A minibinder for an HTH luxR-type domain-containing protein

How does a small helical protein grip a surface where oily rings lie among charged side chains? The rings favor burial, while the charges need water or a partner. That was the problem posed by this site on an HTH luxR-type domain-containing protein from Enterobacteriaceae. All structures and binding outcomes here were computed, not measured.

The target sequence was: MAALIVTDNYFYLQGLLNIANDDYFVDWIDNVDSEFARFQCKRLSAEDYVIIHFSQIDKMLCAYRFYLSNSPAKVIVAPDAKFVSDVSDINNICFLSANASVKTVESILNLNKFKVRKRNLTEREEKIMALMLTGNVTHDVSEILGLSIKTVSLHKSNTSNKVGLLNNNTVTILKLMRFILPASGRNIAFI

The starting binder was: SMSVPEIWVEIVKVIIEILRRFGEKGKRWIELMFKNLVPYKNPRRQAEKILETLRDIREYLAAQ

Predicted complex (target, then binder):
């Protein structure tokens, strides 16, 4: 079993390497836009992981799309967000807090266990979050969908709870929606 | 099984073959492999990883 670590953050890389045992084959790359990245993908199996960490969300999204399309391995996105249990699984996208505990990282790298309750957003939650992602605040969303502000706020709260963030931070939720909304398979106007 | 020095002899042989067969592309790929090399604590596992990766690079480039 192996992992491919996709990051330009040397401290993040070293943190993972200090936890991985010597029986674990680990590769690294800091830029996915190359034929070399395709070569590395051919060395992966379905039992392997790709772990992606970039501070720049656009780089992380680009890498995610590349590995989802080019690798049989389980792809884990490691944002700077803090999840209640260090991990989250929303719309079949696996998230790992970039500063997850040693115990959590050990479970993934050394024991091959990514365990978290799988959650899916409802169609209503996805529509609300899609409108917010395009720049609409709660009031705008309520007018567009014909829902009360209270109802929109409730769906936002339920979405945040499903995502599992420690803080109800709208900026962070919207960053993650750039991964979560396209994964749903629903036809959302801006997807 | 091969000793650590014997593994390094094979590493050098594979590097020379890649450079001879694939020129500048071969050189670039060897450089990328070493740039992104993850250090194992065990010297034998480090050498084995390098050799395996170089052999995979050779096969991939030959199939182009």
């Amino acid at each position: 079993m192996a992992a491919l670590i996709v990051t330009d953050n040397y401290f993040y890389l070293q943190g993972l390497l200090n936890i991985a045992n010597d029986d674990y084959f680990v590769d690294w790359i800091d830029n996915v836009d190359s034929e070399f990245a395709r070569f590395q993908c051919k060395r992966l199996s379905a039992e392997d992981y790709v772990i992606i960490h970039f501070s720049q969300i656009d780089k992380m999204l680009c890498a995610y799309r590349f590995y989802l399309s080019n690798s049989p391995a389980k792809v884990i996105v490691a944002p700077d967000a803090k999840f209640v249990s260090d991990v989250s699984d929303i719309n079949n996208i696996c998230f790992l807090s970039a500063n997850a505990s040693v115990k959590t990282v050990e479970s993934i790298l050394n024991l091959n266990k990514f365990k978290v309750r799988k959650r899916n957003l409802t169609e209503r939650e996805e529509k609300i979050m899609a409108l917010m992602l395009t720049g609409n605040v709660t009031h705008d969303v309520s007018e567009i969908l014909g829902l009360s502000i209270k109802t929109v706020s409730l769906h936002k709260s339920n979405t945040s709870n499903k995502v599992g963030l420690l803080n109800n931070n709208t900026v962070t939720i919207l960053k993650l929606m750039r991964f979560i909304l396209p994964a749903s398979g629903r036809n959302i106007a801006f997807i | 099984s091969m000793s650590v020095p014997e593994i390094w002899v094979e590493i050098v042989k594979v590097i020379i073959e890649i450079l001879r067969r694939f020129g500048e592309k071969g050189k670039r790929w060897i450089e990328l492999m070493f740039k992104n090399l993850v250090p194992y604590k065990n010297p034998r596992r480090q050498a084995e990883k390098i050799l395996e990766t170089l052999r995979d690079i050779r096969e991939y480039l030959a199939a182009q």

The binder's second and third helices, with the loop between them, met a target strand running from Phe25 to Ile29 and a target helix bearing Glu35, Phe36, Phe39, Lys42 and Arg43. Each variant was built on and compared with the reference, meaning the best design so far.

The first variant, Y40I/I57W, ranked far lower than the start. Binder Tyr40 had rested against target Tyr24 and Phe25 and hydrogen-bonded to the nearby backbone, whereas isoleucine only grazed target Asp22. Binder Trp57 kept the contact with target Phe39 and added Phe36. Either the missing loop aromatic or the extra bulk at 57 could have been responsible.

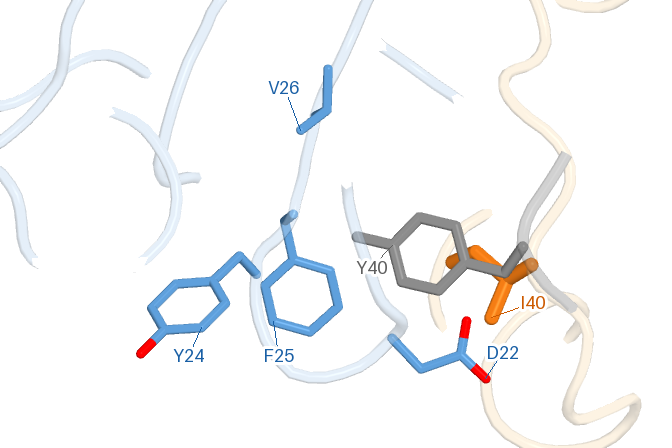
Y40I beside target Asp22, Tyr24, Phe25 and Val26, with the old side chain gray, the new one orange and target residues blue. Here and below, any dashes link polar atoms that lie close in one sampled model; the description keeps to bonds found in a majority of the models.

With K49I/D56I, predicted affinity decreased sharply. Binder Lys49 and Asp56 had formed salt bridges with target Asp27 and Arg43, respectively. The isoleucines still touched target Phe25 and Phe39, but both bridges vanished, as did binder Thr53's hydrogen bond to target Arg43. Nonpolar contact apparently could not replace those pairings.

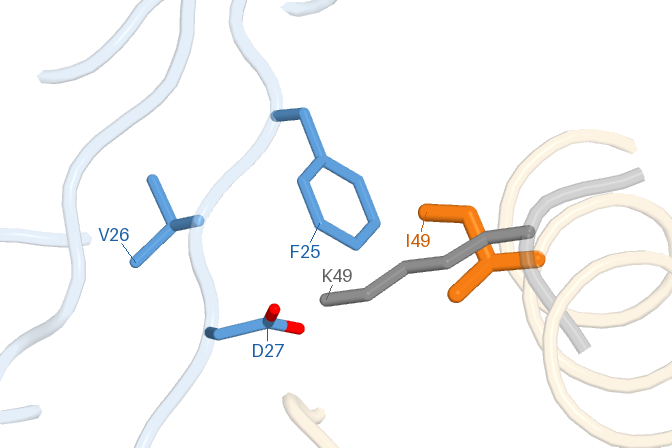
K49I near target Phe25, Val26 and Asp27.

L32M/Y60W was predicted to boost binding and became the reference. Binder Met32 lay against target Phe36, as leucine had. Binder Trp60 retained target Phe39 and Lys42 but lost Glu35, and binder Arg45 gained a hydrogen bond to the backbone of target Tyr24. Flexible methionine or the broader ring may have fitted better, although the contacts did not single out either.

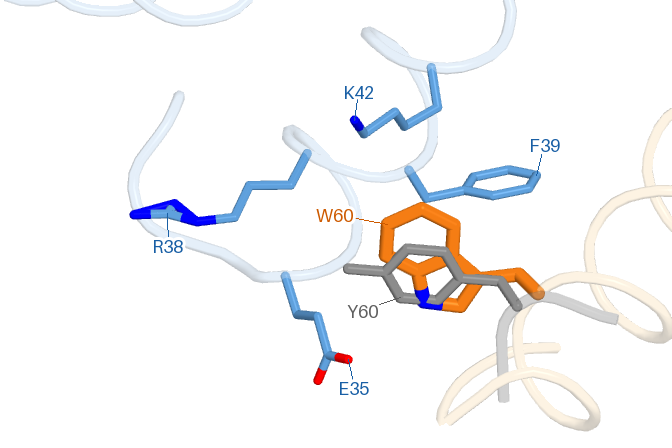
Y60W among target Glu35, Arg38, Phe39 and Lys42.

Against this new reference, W29K/W60Y ranked much lower. Binder Trp29 had covered target Glu35, Phe36 and Phe39, while lysine offered only a salt bridge to Glu35. Binder Tyr60 kept the same partners as tryptophan. A charge beside the target's phenylalanines was therefore a plausible cause, though the two mutations were not separated.

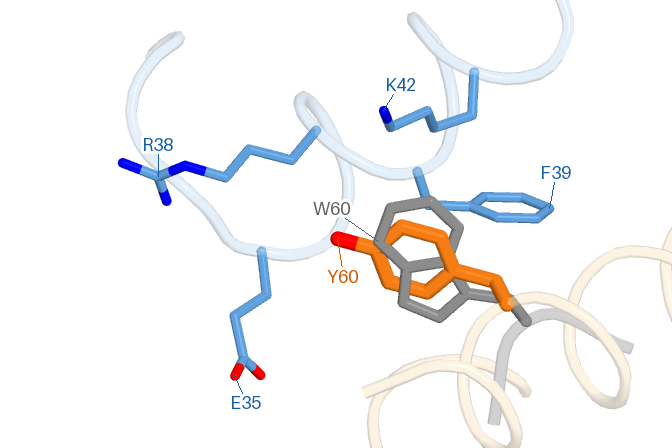
W60Y with target Glu35, Arg38, Phe39 and Lys42.

Next came M33R/E52L, which was predicted to diminish binding greatly. Binder Arg33 preserved methionine's contact with target Phe36 and formed a salt bridge with target Asp27, but binder Lys49 lost its own bridge to that aspartate. Binder position 52 only skimmed the target with either side chain. Arginine may simply have displaced an existing partner while bringing charge into a nonpolar patch.

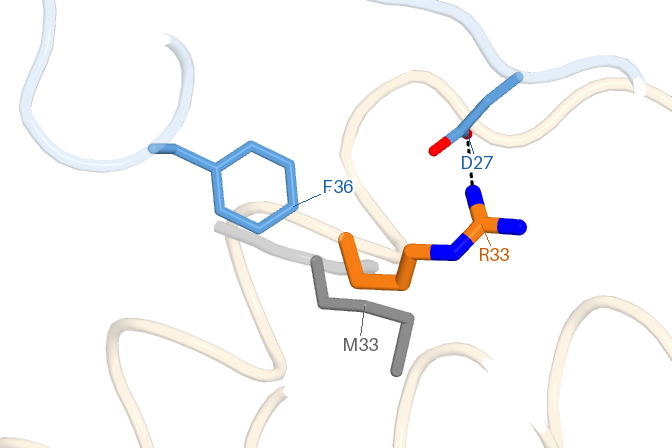
M33R beside target Asp27 and Phe36.

Y40F/E48K left predicted affinity about the same and was not carried forward. In the reference, binder Tyr40 touched target Leu17 and hydrogen-bonded to the backbone of Val26; phenylalanine, lacking the hydroxyl, made only glancing contacts. Binder Lys48 gave up the contact that glutamate had made with target Phe25. These interactions seemed dispensable, at least in this combination.

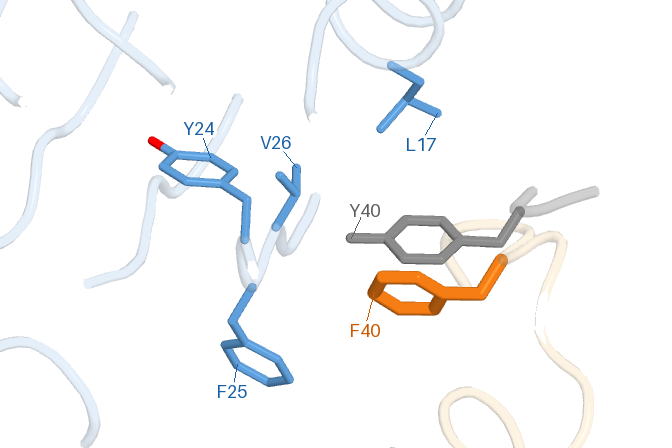
Y40F near target Leu17, Tyr24, Phe25 and Val26.

W29S/P39F ranked roughly level with the reference, which stayed in place. Binder Ser29 merely brushed target Phe36, where tryptophan had spanned Glu35, Phe36 and Phe39. In the binder's loop, replacing Pro39 removed packing against target Tyr10, Leu13 and Leu17. Binder Glu52 gained contact with target Phe25, but the contacts did not explain why such losses cost so little.

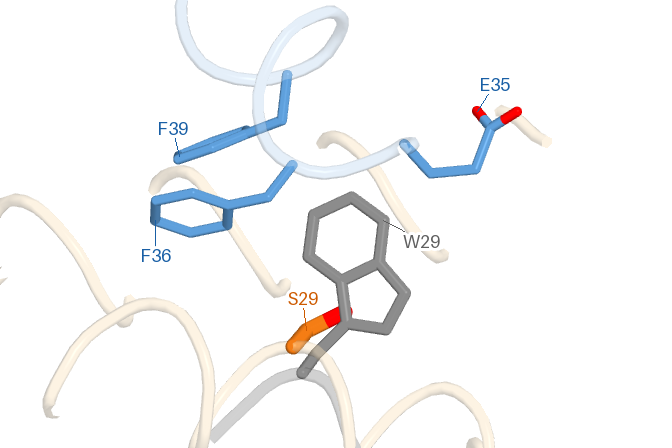
W29S facing target Glu35, Phe36 and Phe39.

For K41Q/W60R, the decrease in predicted affinity was large. Binder Lys41 had hardly reached target Asn18, and glutamine made no lasting contact. Binder Arg60 still lay on target Phe39, but it put a positive charge close to target Lys42, against which tryptophan had packed. Repulsion there was a reasonable inference.

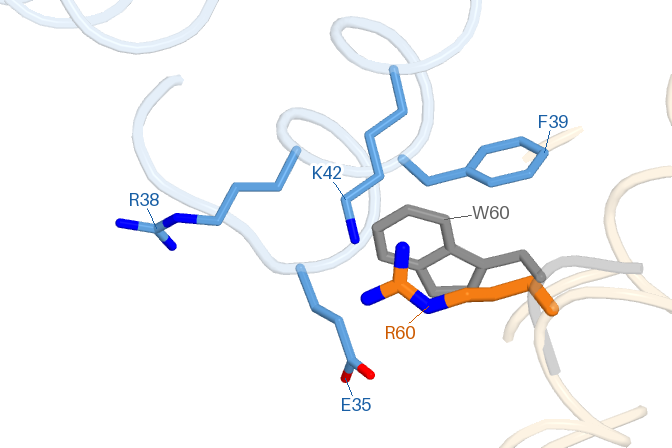
W60R among target Glu35, Arg38, Phe39 and Lys42.

The variant K49D/D56G ranked lower. Reversing the charge at binder position 49 turned a salt bridge with target Asp27 into a close approach of two acids. Glycine at binder position 56 lost the bridge to target Arg43 and most of the contact with Phe39. The new binder Asp49 paired with target Arg43 instead, which may have offered partial compensation.

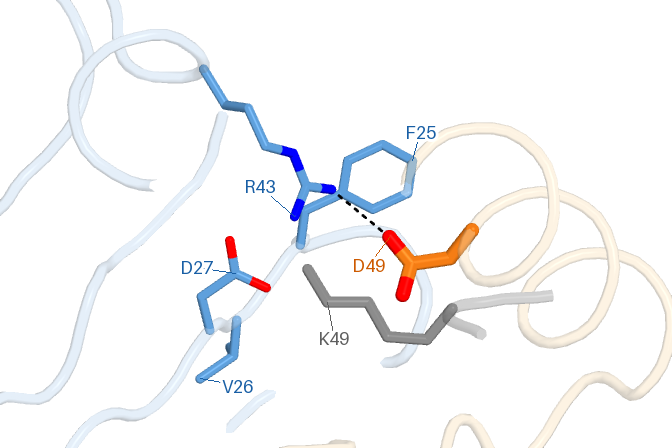
K49D with target Phe25, Val26, Asp27 and Arg43.

Predicted affinity decreased with E52Y/W60E. Binder Tyr52 stayed at the fringe of the interface, like the glutamate before it. Binder Glu60 kept contact with target Phe39 and Lys42 and added a salt bridge to that lysine. A complementary charge, which is costly to strip of water, may have been worth less here than an aromatic face.

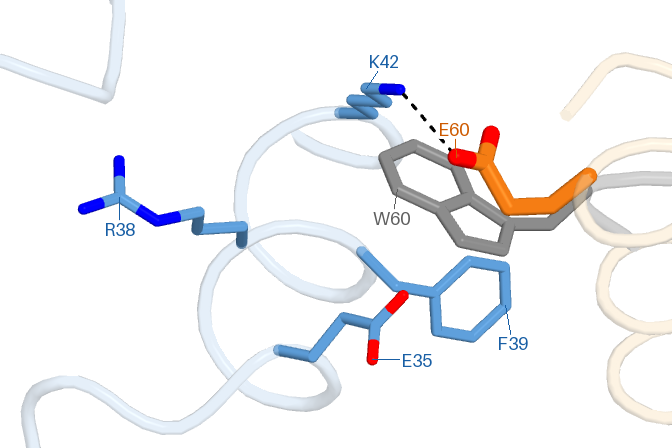
W60E beside target Glu35, Arg38, Phe39 and Lys42.

T53W/D56W was predicted to diminish binding substantially. Binder Trp53 reached beyond threonine's partners to target Asp27, Phe36 and Gln40, and both tryptophans lay against target Phe39 and Arg43. However, that arginine lost its hydrogen bond from binder Thr53 and its salt bridge with binder Asp56. Covering a charge while removing its polar partners probably outweighed the wider contact.

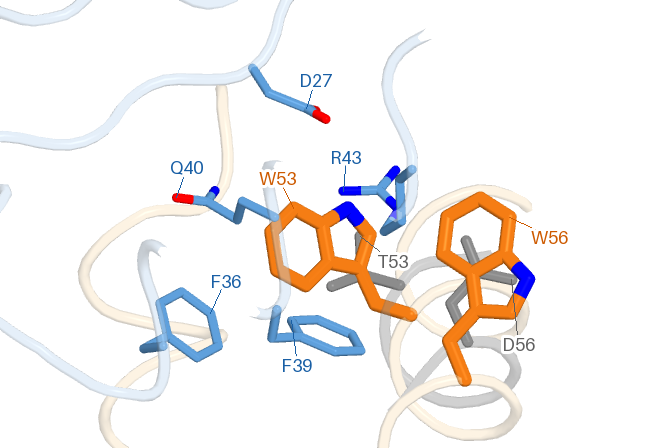
T53W/D56W against target Asp27, Phe36, Phe39, Gln40 and Arg43.

K35R/V38L made little difference to the ranking and was not retained. Binder position 35 only grazed target Trp28 and Asp30, whether as lysine or arginine. Binder Leu38 kept valine's contacts with target Leu17 and Asp27 and extended to Val26 and Trp28. There appeared to be room for a larger side chain, but no clear reward for it.

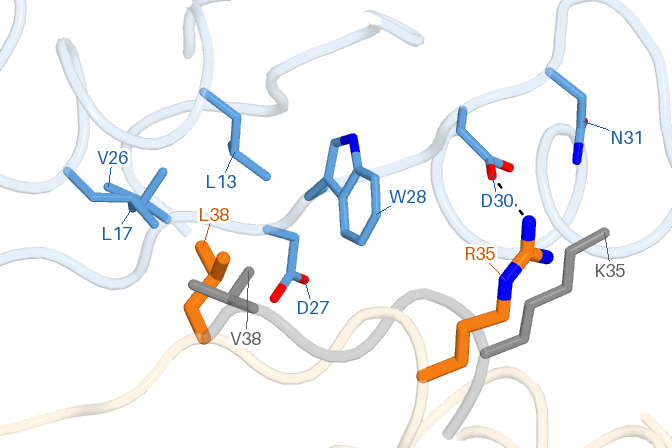
K35R/V38L near target Leu13, Leu17, Val26, Asp27, Trp28, Asp30 and Asn31.

With W29F/W60Y, predicted affinity increased, and this variant, still carrying Met32, became the reference. Binder Phe29 met target Glu35, Phe36 and Phe39, just as tryptophan had, and binder Tyr60 held on to target Phe39 and Lys42. The unchanged partners left the gain unexplained. Yet W29K/W60Y had differed from this variant only at binder position 29, so in that setting the predictions strongly preferred phenylalanine to lysine.

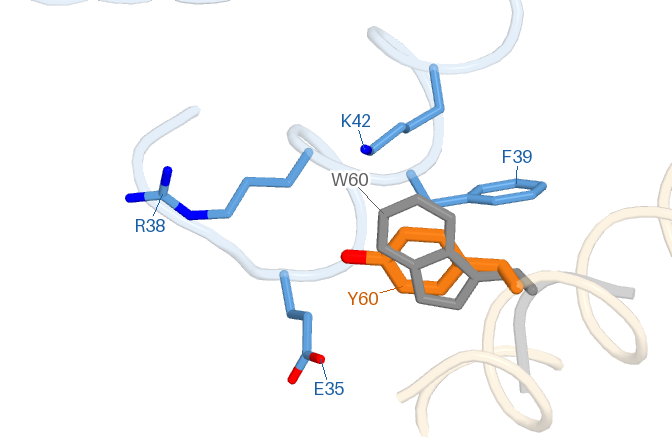
W60Y alongside target Glu35, Arg38, Phe39 and Lys42.

F29Y/N36Y ranked higher and took over as the reference. Binder Tyr29 preserved phenylalanine's contacts. Binder Asn36 had touched only target Trp28, whereas tyrosine spread across target Trp28, Ile29, Asp30 and Phe36 and hydrogen-bonded to Asp30 and Asn31. Meanwhile, binder Arg28 replaced Lys25 as the salt-bridge partner of target Glu35, and binder Lys35 lost its bridge to target Asp30. A ring tipped with a hydroxyl suited this mixed surface, making binder Tyr36 the likelier contributor, although it was never tested alone.

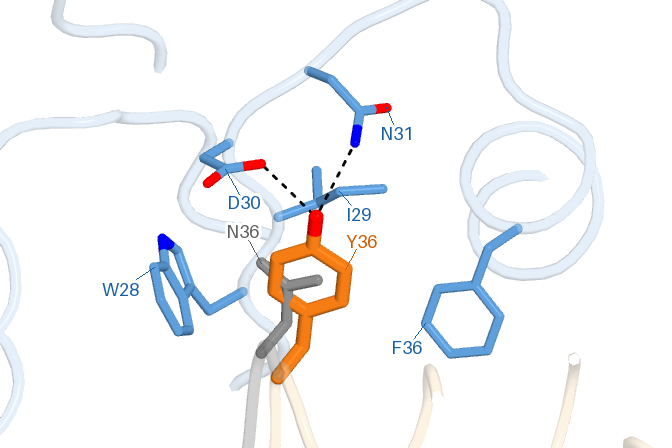
N36Y among target Trp28, Ile29, Asp30, Asn31 and Phe36.

K35N/N42H produced no appreciable change in predicted binding, and neither mutation was kept. Binder Asn35, like lysine, scarcely reached target Trp28. Binder His42 turned a faint contact with target Asp22 into packing and a backbone hydrogen bond. Such a contact between loops may have offered little advantage over contact with water.

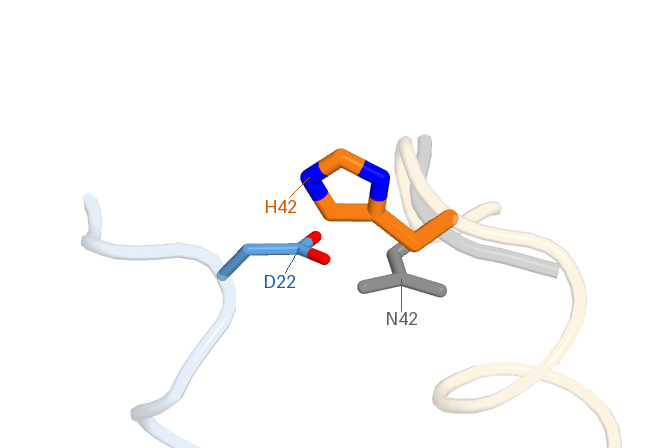
N42H next to target Asp22.

The best design overall was thus the F29Y/N36Y variant, which differed from the start by W29Y/L32M/N36Y, position 60 having returned to tyrosine. It ranked far higher than the start, and its interface was predicted with confidence.

Its sequence was: SMSVPEIWVEIVKVIIEILRRFGEKGKRYIEMMFKYLVPYKNPRRQAEKILETLRDIREYLAAQ

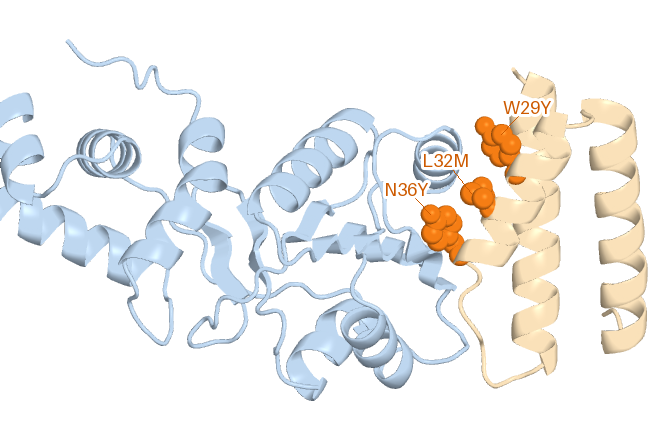
The final complex, with the target pale blue, the binder pale orange and the W29Y/L32M/N36Y side chains as orange spheres.

What, then, did this target want from a binder? The predictions favored uncharged cover for target Phe36 and Phe39, supplied by binder Tyr29, Met32, Met33, Ile57 and an aromatic ring at 60. Phenylalanine or tyrosine at binder position 29 featured in the highest-ranked designs, although serine was tolerated in one pairing. They also favored the design with binder Tyr36, which combined packing with hydrogen bonds to target Asp30 and Asn31.

Around that core, the preferred designs kept polar partners for the target's charges: binder Lys49 for target Asp27, and binder Thr53 and Asp56 for target Arg43. The binder's loop accommodated valine or leucine at 38 and tyrosine or phenylalanine at 40. Since mutations came in pairs, the cautions remained inferences: avoid positive charge at binder positions 29, 33 and 60, acids at 49 and 60, loss of the ring at 40, and bulky nonpolar replacements at 49, 53, 56 and 57. An added salt bridge or a wider contact was not in itself enough to increase predicted affinity.